Interviewer: The target is a bacterial TusA family sulfurtransferase: MDLTNINPEQLLNTCGLTCPMPLLKTKKFLKGMKEGQILEIHGNDPGSKNDIPAWGNKNGNEFLGMSDIDDGVTRYFIKKG

The starting binder is a nanobody, numbered sequentially along its chain: QVQLQESGGGLVQAGGSLRLSCAASGSISSFLQTGWYRQAPGKQRELLASIYRRGQIIYADSVKDRFTISRDNAKNTVYLQINSLKPEDTAVYYCNSFDLYKYGRSEDYWGQGTQVTVSS

Structure prediction before any mutation:
Amino acid sequence: MDLTNINPEQLLNTCGLTCPMPLLKTKKFLKGMKEGQILEIHGNDPGSKNDIPAWGNKNGNEFLGMSDIDDGVTRYFIKKG
Amino acid sequence: QVQLQESGGGLVQAGGSLRLSCAASGSISSFLQTGWYRQAPGKQRELLASIYRRGQIIYADSVKDRFTISRDNAKNTVYLQINSLKPEDTAVYYCNSFDLYKYGRSEDYWGQGTQVTVSS
């Protein structure tokens, strides 16, 4: 995945939370965003690595990609549809 | 606990520049991510720029050609250079850092910020 051209307008930190809370917070946050805005999500819950990408392509949203960074944290990027 | 203090705001004319500083009371090299944000009255707080521990930098599309984030680990300070300022850049500017030990907390520990006011 090429994340070099992704310019998020919002960041949601879900570190310290476990399934299903990272996904639920992501759903809630996206409801308040405008079409076309990109949300960056941080999480350290392994179960969310399947949940967030699978959900992120639904309801008109687009899952743009994910990458692991230090300390067991994963970044996820979703474009609001 | 490390604390962050924003400074460098002020009143500038359109087209002007400011350098904002985010000074930490402790080592910033332990932060996974430090971000600069702004919030104008009645608007949602928005992310402008991030710098990660390993040096990756990400900008919001609206500012990527005008704003530059940088970091000085020896001074425990993260900077935001804001150039070609427009009246719509008027806001309170905040820095915030990712704290892995506090559940959902990096956005919950906001300081007073530094006011930037851009006049025409």

How does it sit?

Designer: Its framework runs along the target's E9 and Q10, making backbone hydrogen bonds. CDR1 and CDR2 cover the target's strands around H42, I69 and R75, binder R53 and R54 meet the acidic D70 and D71, and CDR3 reaches target N13 and C15. Every structure and effect on binding here is computed, not measured.

Interviewer: What does G104->T do in CDR3?

Designer: Predicted affinity decreases. The glycine only grazes target C15, and the mutant has no reliable placement. A branched side chain may constrain the loop, but the contacts don't settle it.

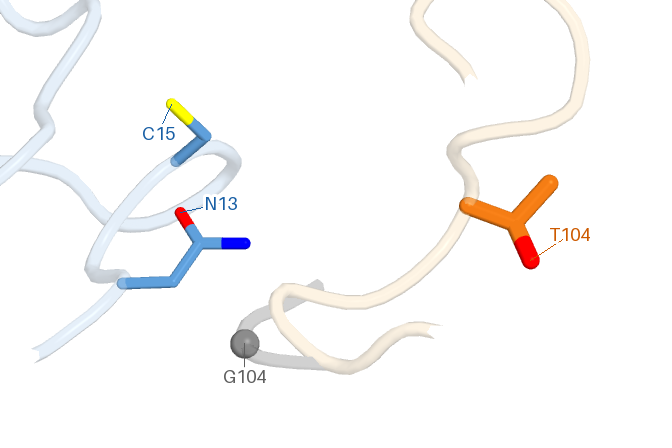
G104->T overlaid on the parent pose near target N13 and C15, with the old side chain gray, the new orange and target residues blue. The close-ups each come from a single predicted structure, whose polar contacts are dashed; some don't hold up in repeat predictions, and the text doesn't count them.

Interviewer: And F98->E/Y103->T, in the same loop?

Designer: Predicted affinity decreases sharply, and the pose becomes uncertain. Binder F98 rests against target N13 and H42, while Y103 has no lasting contact. Trading that packed ring for a charge is the likelier cause, though the edits aren't separated.

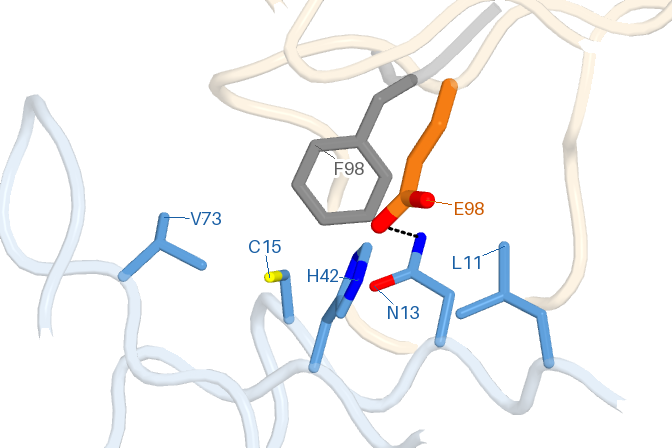
F98->E beside target N13, C15 and H42.

Interviewer: What about Y52->L in CDR2?

Designer: There is a large decrease in predicted affinity. The tyrosine hydrogen-bonds to target E40 and H42 and lies against H42, I69 and R75. Leucine has neither ring nor hydroxyl, which may be why no convincing complex emerges.

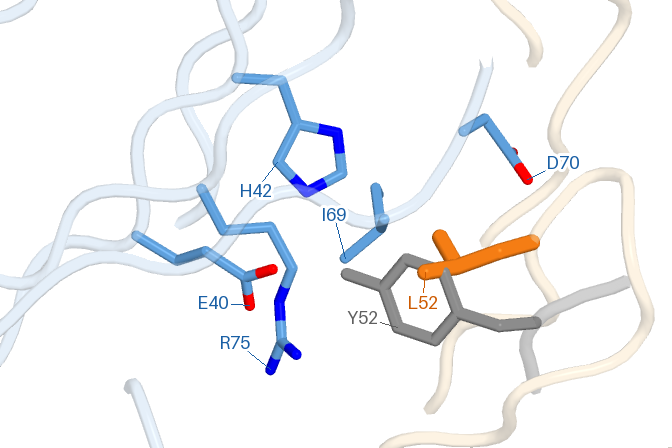
Y52->L among target E40, H42, I69 and R75.

Interviewer: How does R53->E/F98->R fare?

Designer: Predicted affinity decreases steeply, with no dependable pose. Binder R53 forms salt bridges with target D70 and D71, which glutamate would probably repel. The F98 ring also goes, so either edit could be responsible.

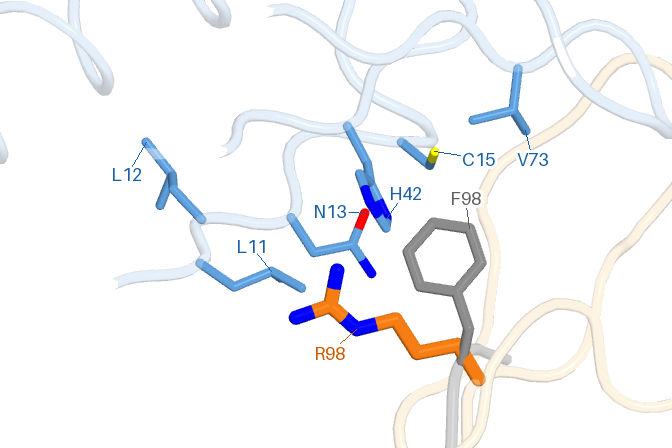
F98->R overlaid on the parent pose near target N13 and H42.

Interviewer: L100->K, in CDR3?

Designer: It decreases predicted affinity. The leucine leans on target C15, a nonpolar contact that a charged lysine plausibly suits less well. The mutant's position is unresolved.

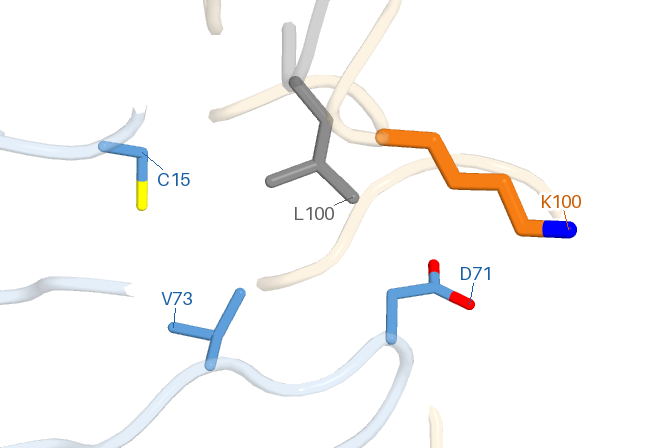
L100->K near target C15, D71 and V73.

Interviewer: What happens with L32->N/E107->L?

Designer: Predicted affinity decreases, leaving the arrangement in doubt. L32, in CDR1, nestles against target I69, D70 and V73, while CDR3's E107 makes no consistent contact. Polar asparagine may fit that largely greasy patch poorly, but its effect isn't isolated.

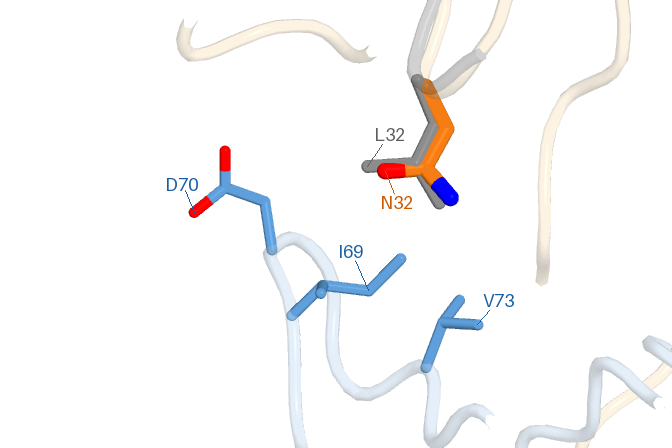
L32->N overlaid on the parent pose near target I69, D70 and V73.

Interviewer: And L32->I/I58->K?

Designer: Predicted affinity increases greatly, and this becomes the parent sequence. In CDR2, I58 rests on target P8, whereas lysine hydrogen-bonds to the backbone of target L3 and I6. Its long reach and amine seem suited to that loop's carbonyls. Binder I32 now touches D71 instead of leucine's patch.

Elsewhere, binder R53 settles against D70, L100 meets V73, and G104's backbone bonds to N44, while Y52 lets go of H42 and I69. With so much shifting, neither edit can take sole credit.

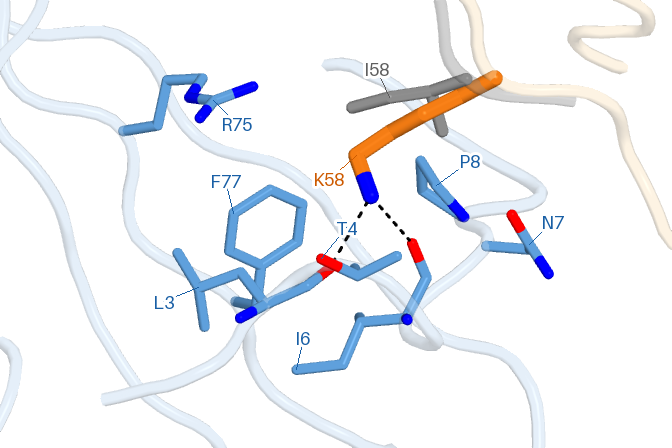
I58->K beside target L3, I6 and P8.

Interviewer: From that parent sequence, what does R53->H/G104->N do?

Designer: A large decrease in predicted affinity follows, with no trustworthy pose. Histidine is shorter than arginine and mostly neutral, so it probably cannot keep the salt bridge to target D71. Asparagine might also disturb the backbone bond from binder position 104 to target N44.

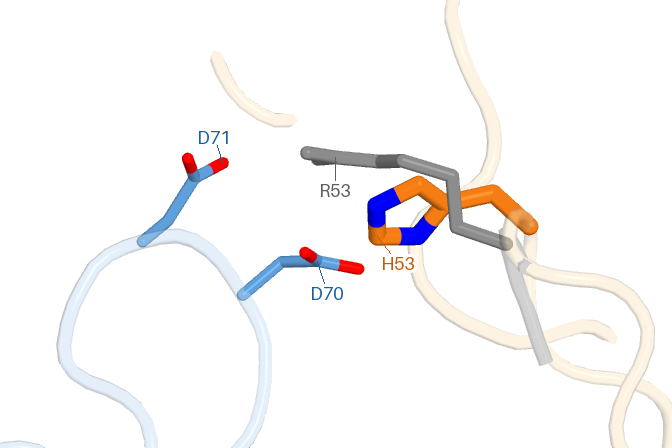
R53->H overlaid on the parent pose near target D70 and D71.

Interviewer: What about Y52->F?

Designer: Predicted affinity decreases sharply, and the binder has no clear placement. In the parent sequence, Y52 hydrogen-bonds to target E40 and lies against R75. Phenylalanine removes only the hydroxyl, so together with the leucine mutant, this suggests the hydrogen bond matters.

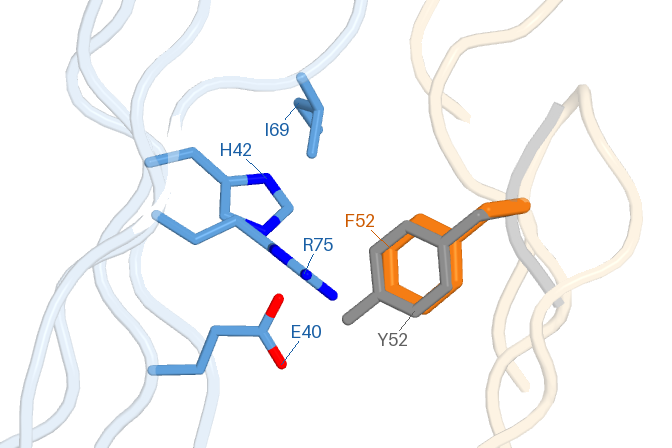
Y52->F overlaid on the parent pose near target E40, H42 and R75.

Interviewer: And Y59->L, also in CDR2?

Designer: Predicted affinity increases, so the edit joins the parent sequence. Both side chains merely brush target N7. Neighboring binder K58 gains contact with target F77, so the benefit may be indirect.

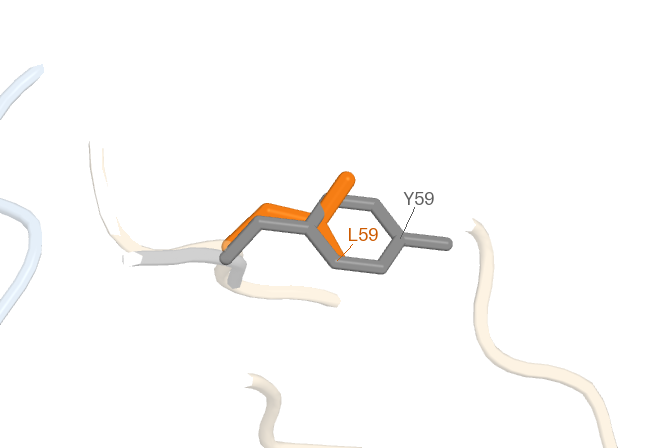
Y59->L, with no target residue close enough to draw.

Interviewer: How about L59->S/G104->Y?

Designer: Predicted affinity is essentially unchanged, and the parent sequence stays. Serine skims target N7 as leucine does. Binder G104, now only lightly touching target G16 and N44, gives way to a tyrosine resting on C15, and binder Q33 picks up L11. Position 104 can evidently hold a large residue here, but the added contacts bring no net gain.

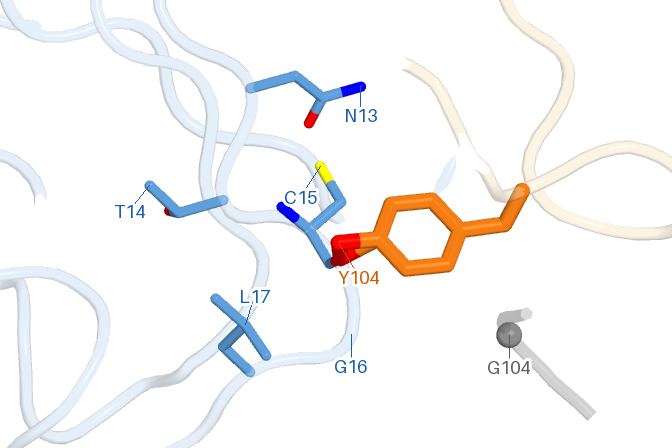
G104->Y near target C15 and G16, with the old binder overlaid on the new pose.

Interviewer: What comes of D99->E/E107->I in CDR3?

Designer: An increase in predicted affinity, and both edits enter the parent sequence. Neither position steadily touches the target, before or after. Binder I32 firms up its contact with target D71, but that hardly explains the result. A change in loop shape or charge is possible.

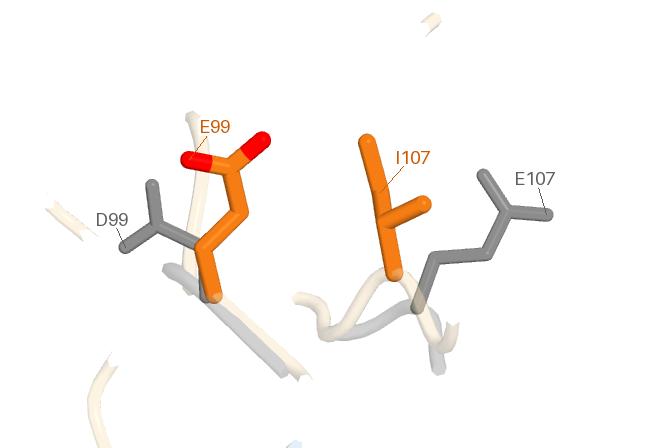
D99->E/E107->I, with no target residue close enough to draw.

Interviewer: Q56->R, in CDR2?

Designer: Predicted affinity decreases. The neutral glutamine hydrogen-bonds to target R75. Arginine instead puts a positive charge beside that positive side chain, probably exchanging attraction for repulsion.

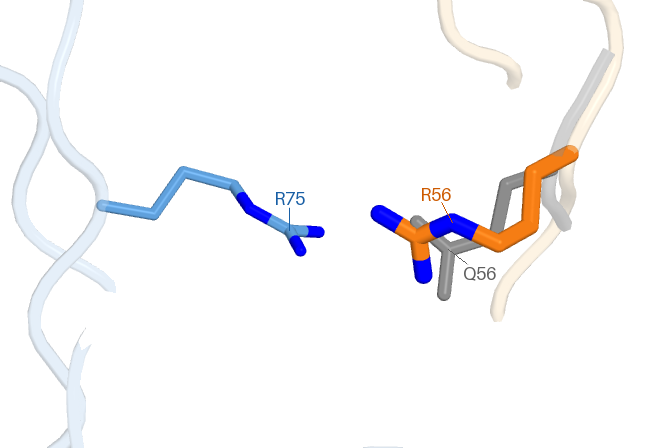
Q56->R beside target R75.

Interviewer: What does Q33->A/F98->Y do?

Designer: It leaves predicted affinity about level, so neither edit is kept. In CDR1, alanine gives up most of glutamine's contact with target H42. Tyrosine preserves the ring's contacts with N13 and H42, reaches C15 and hydrogen-bonds to H42. Binder Y52 gains contact with I69 and a bond to R75 but stops pressing on E40, and L47 leaves L11. Gains and losses may cancel.

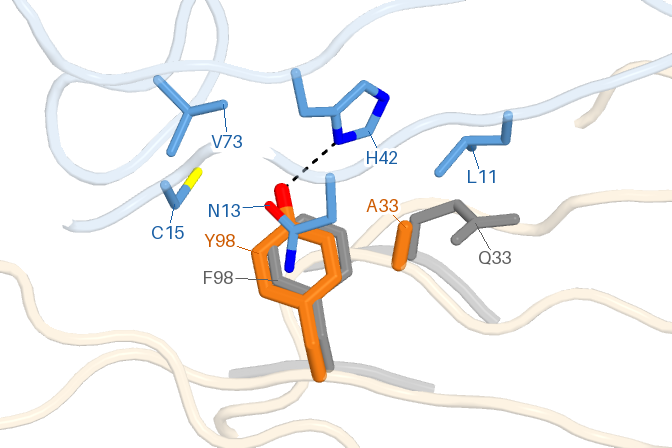
Q33->A/F98->Y around target N13, C15 and H42.

Interviewer: And R54->K/F98->N?

Designer: Predicted affinity decreases. In CDR2, lysine keeps arginine's close contact and salt bridge with target D70, though binder R53 no longer rests on that residue. Asparagine scarcely reaches N13 and H42, where phenylalanine sits snugly. Losing the ring seems the likelier cause, consistent with the other edits at 98.

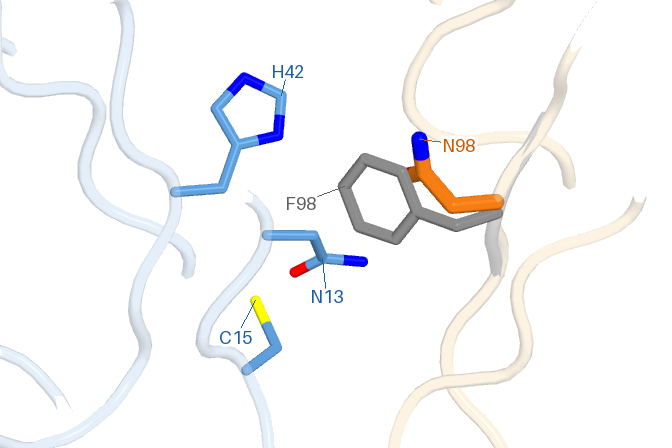
F98->N near target N13, C15 and H42.

Interviewer: What about R53->P/L59->F?

Designer: Predicted affinity decreases heavily, and no credible pose remains. Proline cannot supply arginine's salt bridge to target D71 and may bend CDR2. Binder L59 hardly meets target N7, so suspicion falls on position 53, although every edit there comes with another.

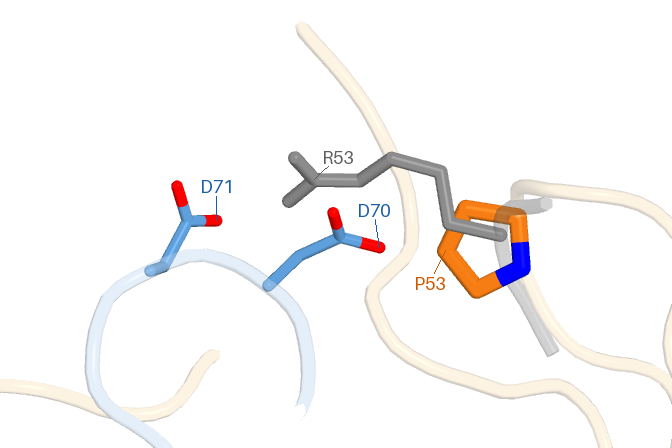
R53->P overlaid on the parent pose near target D70 and D71.

Interviewer: Which design is best overall?

Designer: The one carrying L32->I/I58->K/Y59->L/D99->E/E107->I. Its predicted affinity is far above the start's, and its interface is modelled with confidence: QVQLQESGGGLVQAGGSLRLSCAASGSISSFIQTGWYRQAPGKQRELLASIYRRGQIKLADSVKDRFTISRDNAKNTVYLQINSLKPEDTAVYYCNSFELYKYGRSIDYWGQGTQVTVSS

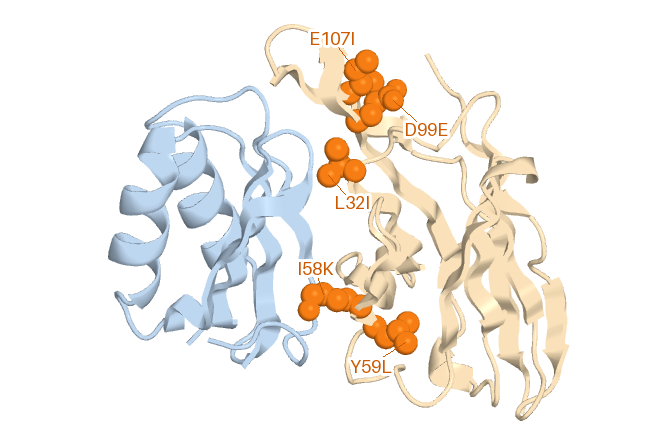
The final complex, with the target pale blue, the binder pale orange and the changed side chains as orange spheres.

Interviewer: What does this target want from a binder?

Designer: The predictions favor tyrosine at binder position 52, bonding to target E40; positive side chains at 53 and 54, facing D70 and D71; and neutral glutamine at 56, beside R75. They favor lysine at 58, reaching the backbone of L3 and I6, together with isoleucine at 32. In CDR3, they prefer an aromatic ring at 98 against N13 and H42, and leucine at 100 against C15 and V73. Framework R45 and L47 keep their backbone bonds along target E9 and Q10.

They weigh against removing the hydroxyl at 52, placing positive charge at 56 or 100, and putting threonine at 104. On evidence from paired edits only, they also discourage losing the arginine at 53, the ring at 98 or the nonpolar side chain at 32.